Side-chain substitutions in a nanobody directed at an S4 domain protein

The target was an RNA-binding S4 domain protein from Eubacteriales.

Target sequence: MAEPIEIQTPFIKLEQLLKLAGAFPTGGGCKEAIQSGQVQVNGAVCLLRGKKLHPGDQVTCGGHIWQVITP

Starting nanobody, numbered sequentially along the chain: QVQLVESGGGLVQAGDSLRVSCAGSGFTDDFDIMGWFRQAPGKEREFVASITDDGKAYYADSVRGRFTISRDNAESMMYLQMNSLKPEDTAVYYCAAHDEDDDDEPPGYVSQYWGQGTQVTVSS

This is the structural model for those sequences.
Amino acid sequence: MAEPIEIQTPFIKLEQLLKLAGAFPTGGGCKEAIQSGQVQVNGAVCLLRGKKLHPGDQVTCGGHIWQVITP
Amino acid sequence: QVQLVESGGGLVQAGDSLRVSCAGSGFTDDFDIMGWFRQAPGKEREFVASITDDGKAYYADSVRGRFTISRDNAESMMYLQMNSLKPEDTAVYYCAAHDEDDDDEPPGYVSQYWGQGTQVTVSS
Repeated sequence: MAEPIEIQTPFIKLEQLLKLAGAFPTGGGCKEAIQSGQVQVNGAVCLLRGKKLHPGDQVTCGGHIWQVITP
Repeated sequence: QVQLVESGGGLVQAGDSLRVSCAGSGFTDDFDIMGWFRQAPGKEREFVASITDDGKAYYADSVRGRFTISRDNAESMMYLQMNSLKPEDTAVYYCAAHDEDDDDEPPGYVSQYWGQGTQVTVSS
């Protein structure tokens, strides 16, 4: 059950998506979650805070799923 | 093309130490972050440790205090020192490296690279 994240730009970076979604109360939490292997992009663990996400990409963390969409 | 090759795996007894290495090639700059993952038979690949290009390390709870990750950017090497090994540490150990994605890159460019793995077996 993926929650939509609508973007107005060609992409959103992974850390920015997690912040926008409110996955963690601070930006430091998002950085640590990514760099400690807690976050998957399209089913593969991604350690890159700056991973560019485009419409159709899915992010999984802590049992939550988000999908990047266009308006 | 970027390639990662693991080495240093083997058969050891519980309580022993072992160091595995990951050699990188393929004419790229330093990777932003590198890491070790492992996969036991019949299980999904799991995170073990990661290290940023400036040396900050992260560890899975199951290995914290026993394993130490390090990297040598000048030699394009990453290491995992595994102390106090337990039978549950038995797995194929994979290194991974991540480079920043760039939408100017050619089609088919990947931002995440994996080695082929090295077997670590810990007997009791």

All structures and outcomes described here came from computation, and none was measured in an experiment.

The first candidate, Y58I/H98F, ranked lower than the starting design. It placed an aliphatic side chain in CDR2 and a nonpolar ring in CDR3. Neither nanobody had a reliably modelled binding mode, so no contacts could explain the difference.

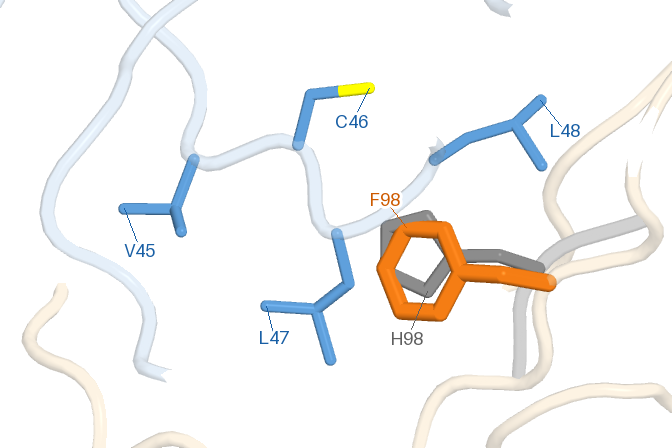
The H98F site near target Val45, Cys46, Leu47 and Leu48, with the old side chain gray, the new one orange and target residues blue. These views use one predicted model apiece and draw its polar contacts as dashes; the discussion ignores those that don't recur across predictions.

D102K, a charge reversal in CDR3, left the ranking essentially unchanged. The new lysine made a backbone hydrogen bond to target Lys52, an interaction that did not require its positive charge. The starting design was retained.

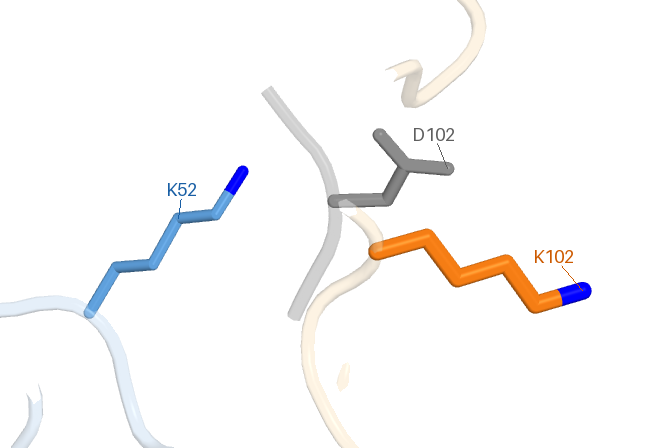
The D102K site with target Lys52.

With I33L in CDR1, the modelled interface improved greatly. Where the isoleucine design had no settled placement, Leu33 now lay against target Gln35 and Leu47. The two isomers differ in where they branch, so the gain probably came from shape: moving the branch away from the backbone may have allowed a closer fit. This became the best design so far.

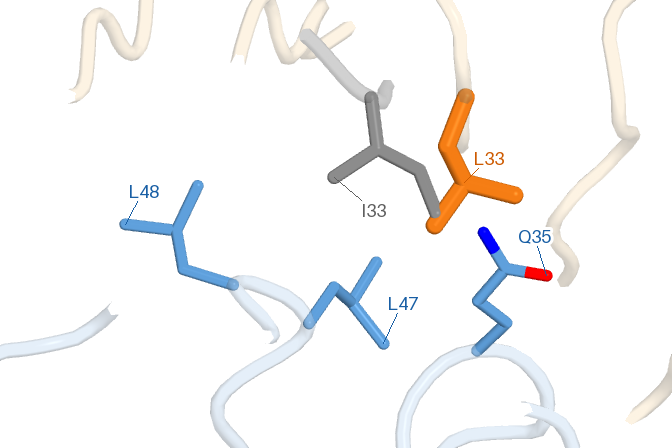
The I33L site with target Gln35, Leu47 and Leu48.

The predicted effect of Y58F/V110K was negative. Phe58 preserved the tyrosine's contacts with target Glu32, Gln35 and Ser36. Lys110, however, gave up the valine's hold on target Leu48 and Gly50, and binder Gln112 also lost Leu48. These losses suggested that a long, charged side chain was a poor match at 110, although the two substitutions were not separated.

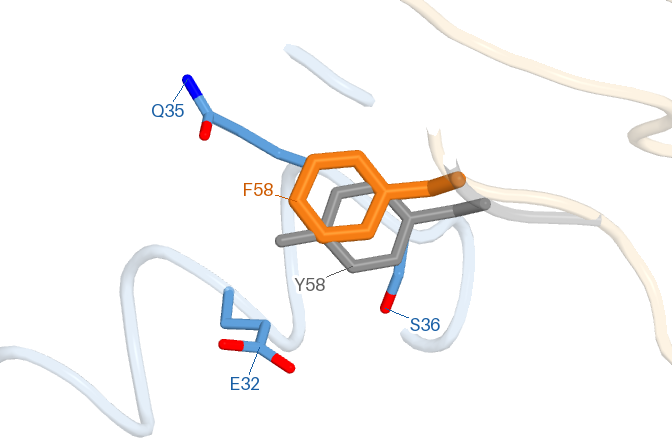
The Y58F site with target Glu32, Gln35 and Ser36.

V110F alone was expected to reduce affinity sharply. Valine had fitted against target Leu48 and Gly50, whereas the phenylalanine variant could not be placed with confidence. The space probably could not accommodate a ring, however hydrophobic.

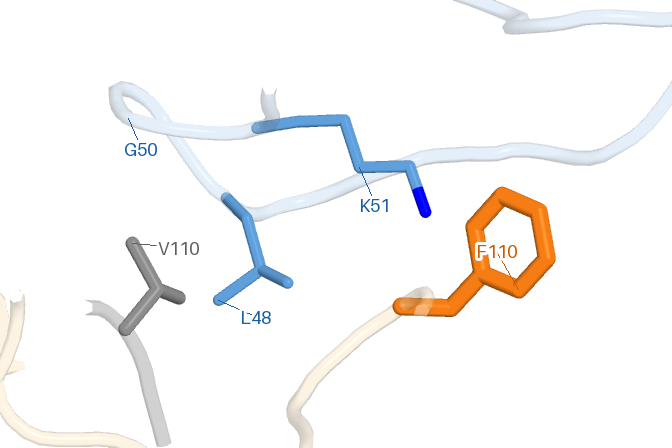
The V110F variant superimposed on the earlier design's pose, with target Leu48, Gly50 and Lys51.

The candidate V110S/Q112E ranked much higher. Ser110 still touched target Leu48 and Gly50, and Glu112 still touched Leu48. The new contacts arose elsewhere in CDR3, as salt bridges from binder Asp102 to target Arg49 and from binder Glu105 to target Lys19. A smaller residue at 110 may have let the loop settle, and added negative charge may have suited the basic residues on this face. Both substitutions were carried forward, their individual shares unknown.

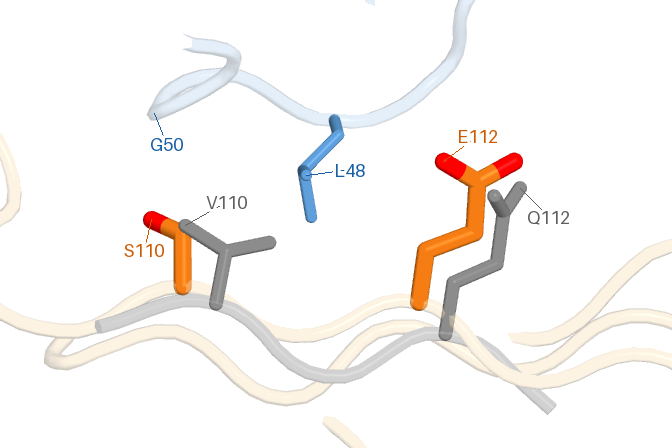
The V110S/Q112E sites with target Leu48 and Gly50.

S111E made no appreciable difference to the modelled interface. Serine and glutamate each only grazed target Leu48, and the added carboxylate found no partner. The substitution was not kept.

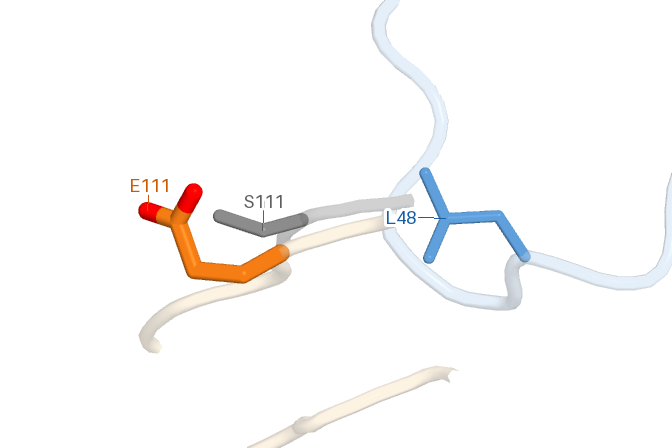
The S111E site with target Leu48.

On introducing D102L/P106M, the modelled interface deteriorated severely. Leu102 could not replace the aspartate's salt bridge to target Arg49, and Met106 lost the proline's contact with target Gln16. The nanobody shifted, also separating its Glu105 from target Lys19 and its Pro107 from target Arg49 and Gly50. Removing a paired charge and a backbone-restraining proline together plausibly unseated the loop.

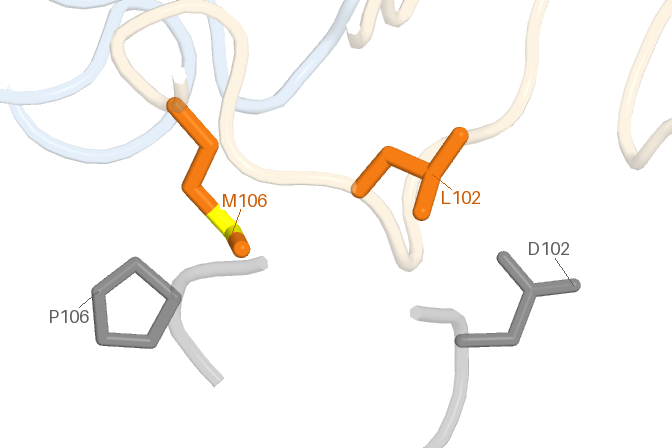
The D102L/P106M sites, with the old binder superimposed on the new pose and no target residue near enough to draw.

L33H/Y58L ranked far below the best design so far. Binder Leu33 had rested on target Gln35 and Leu47, and binder Tyr58 on target Glu32 and Ser36, but the variant had no dependable binding mode. A polar imidazole at 33, the missing ring at 58, or both could have been responsible.

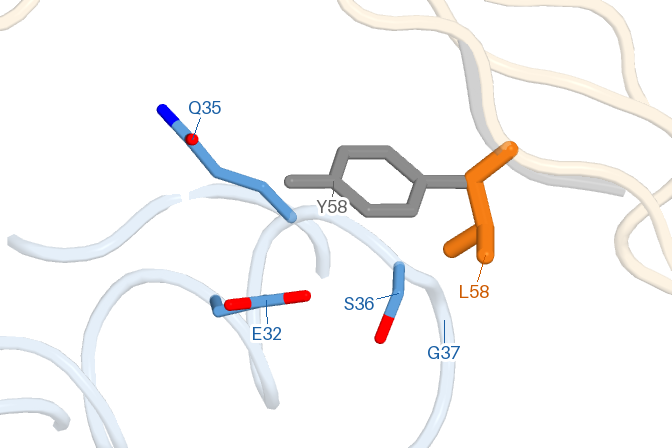
The Y58L site in the variant superimposed on the earlier design's pose, with target Glu32, Gln35, Ser36 and Gly37.

The predicted effect of D99S was neutral. Neither residue engaged the target consistently, and although neighbouring binder His98 gained a hydrogen bond to the backbone of target Leu47, this brought no clear advantage. Asp99 stayed.

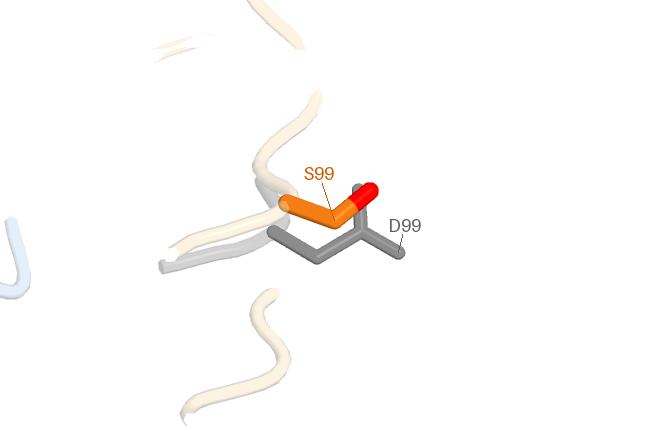
The D99S site, with no target residue near enough to draw.

H98Y/Y109N was expected to enhance affinity. Tyr98 lay against target Leu47 and Leu48 as histidine had, and its larger ring may have covered them better. Position 109 made no persistent target contact before or after, while binder Tyr58 gained a hydrogen bond to target Glu32. An indirect effect of Asn109 on the loop could not be excluded, and the pair entered the best design so far together.

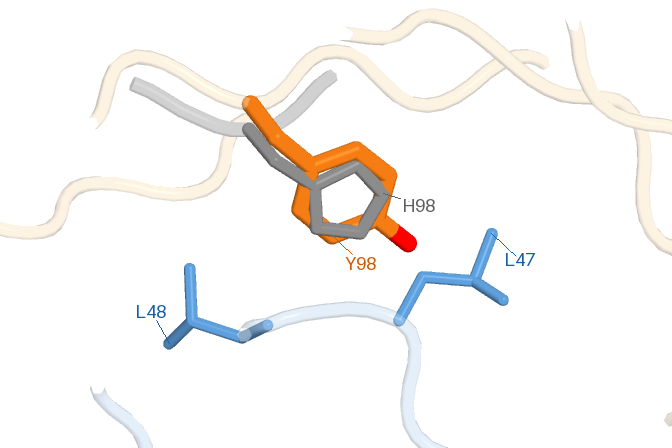
The H98Y site with target Leu47 and Leu48.

For Y58Q/D102E, the predicted effect was strongly negative. Gln58 kept contact with target Ser36 but lost both the packing and the hydrogen bond to Glu32, and framework Phe47 of the binder also came away from Ser36. Asp102 had by now bridged target Lys31 and Arg49, whereas Glu102 paired only with Lys31. Both substitutions thus removed contacts, and the second suggested that a carboxylate's reach mattered as well as its charge.

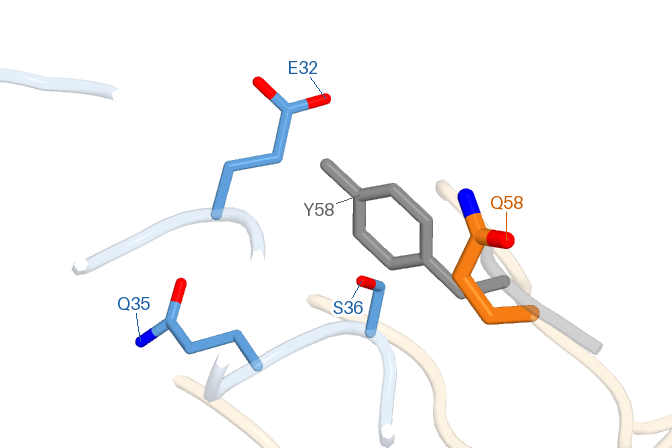
The Y58Q site with target Glu32, Gln35 and Ser36.

The modelled interface deteriorated with Y98M/E100K. Met98 maintained contact with target Leu47 and Leu48. Glu100 had rested against target Leu48 and Arg49 and hydrogen-bonded to the backbone of Arg49 and Gly50, but Lys100 did none of this, as might be expected when a hydrogen-bond acceptor becomes a cation beside an arginine. The nanobody moved, forming salt bridges from its Asp32 to target Arg49 and from its Asp101 to target Lys13. These evidently did not offset the losses, which included the hydrogen bonds from binder Tyr58 to target Glu32 and from binder Pro107 to target Lys13.

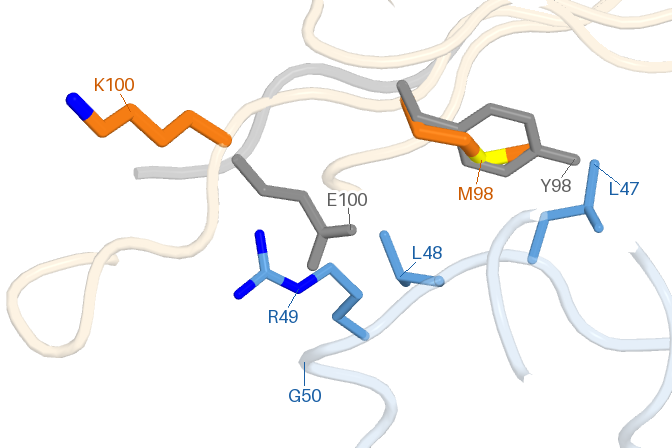
The Y98M/E100K sites with target Leu47, Leu48, Arg49 and Gly50.

A large drop in predicted affinity accompanied Y98Q/E112T. Both original side chains had touched target Leu48, with Tyr98 also covering Leu47, and without them no convincing complex was modelled. A polar amide and a short threonine probably covered these leucines poorly, though neither was tested alone.

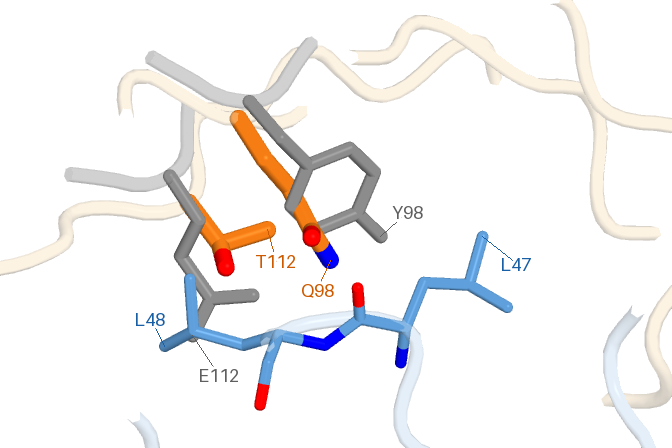
The Y98Q/E112T sites with target Leu47 and Leu48.

G108L/S111W ranked much lower. Binder Gly108 had made a backbone hydrogen bond to target Lys13, and binder Ser111 had only brushed target Leu48. With both enlarged, the placement of the nanobody became uncertain, perhaps through crowding or a changed loop conformation.

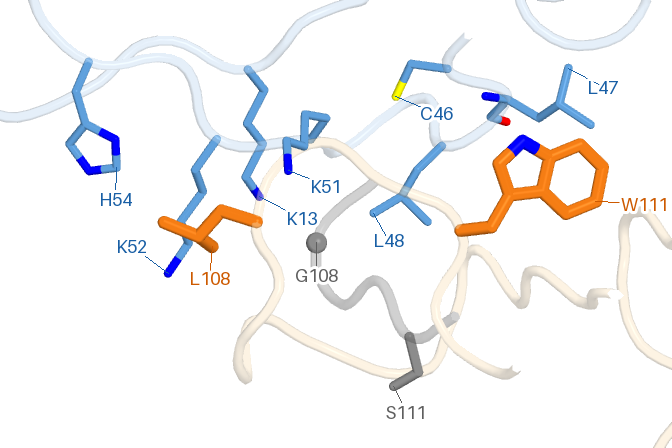
The G108L/S111W variant superimposed on the earlier design's pose, with target Lys13, Cys46, Leu47, Leu48, Lys51, Lys52 and His54.

Y58F/G108L ranked about level with the best design so far and was not adopted. Phe58 lost the hydrogen bond to target Glu32 but remained against Glu32 and Ser36, suggesting that the ring mattered more than its hydroxyl. Leu108 preserved the backbone hydrogen bond to target Lys13. Its tolerance here pointed to Trp111, alone or combined with Leu108, as the likelier difficulty in the preceding candidate.

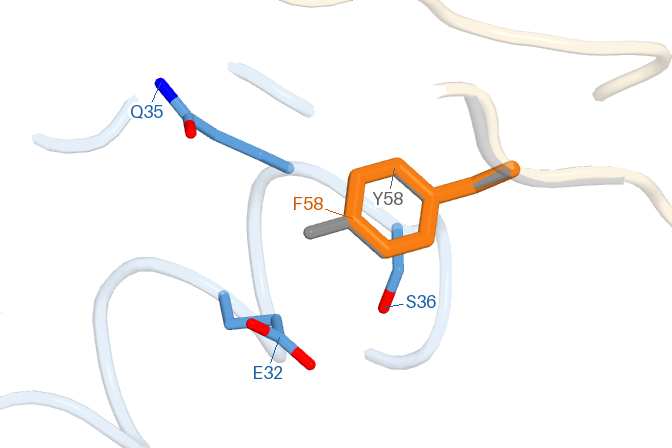
The Y58F site with target Glu32, Gln35 and Ser36.

The best design overall carried I33L/H98Y/Y109N/V110S/Q112E. It ranked far above the starting nanobody and had a confidently predicted interface.

Final sequence: QVQLVESGGGLVQAGDSLRVSCAGSGFTDDFDLMGWFRQAPGKEREFVASITDDGKAYYADSVRGRFTISRDNAESMMYLQMNSLKPEDTAVYYCAAYDEDDDDEPPGNSSEYWGQGTQVTVSS

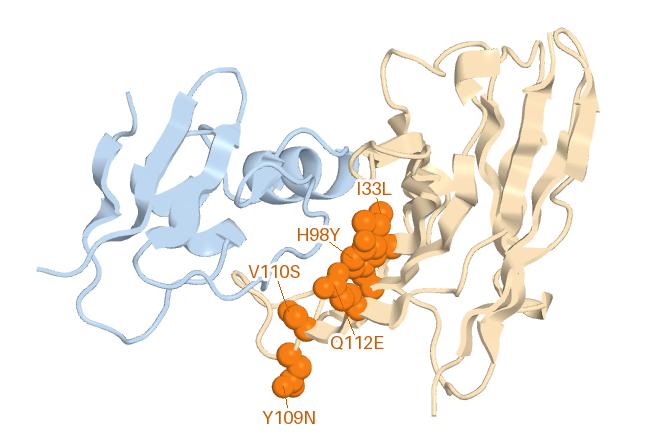
The whole final complex, with the target pale blue, the binder pale orange and side chains that differ from the start shown as orange spheres.

Taken together, the predictions favored close-fitting cover for the target loop bearing Val45, Leu47 and Leu48. Leucine at binder position 33 was the only substitution shown to give a large predicted gain by itself. Around it, framework Phe37 and Phe47 met target Val45 and Leu47, Tyr98 spanned both leucines, and Glu112 bordered Leu48. Position 110 was best kept small, as serine or valine. Against the target helix carrying Glu32, Gln35 and Ser36, the models favored an aromatic ring at binder position 58, while binder Ser50 hydrogen-bonded to the backbone of Gln35.

The target's basic residues were best met by a precisely placed acidic CDR3: Glu100 at the backbone of Arg49 and Gly50, Asp102 between Lys31 and Arg49, and Glu105 beside Lys19, despite the like charge of nearby target Glu15. Binder Pro106, Pro107 and Gly108 held the loop against target Lys13 and Gln16. Serine at 99 and glutamate at 111 were tolerated without predicted benefit. The predictions argued against phenylalanine at 110 and, less directly because these came in pairs, against lysine at 100 or 110, tryptophan at 111, polar replacements such as His33 and Gln98, loss of the ring at 58, and replacement of Asp102 or Pro106 once the loop was seated.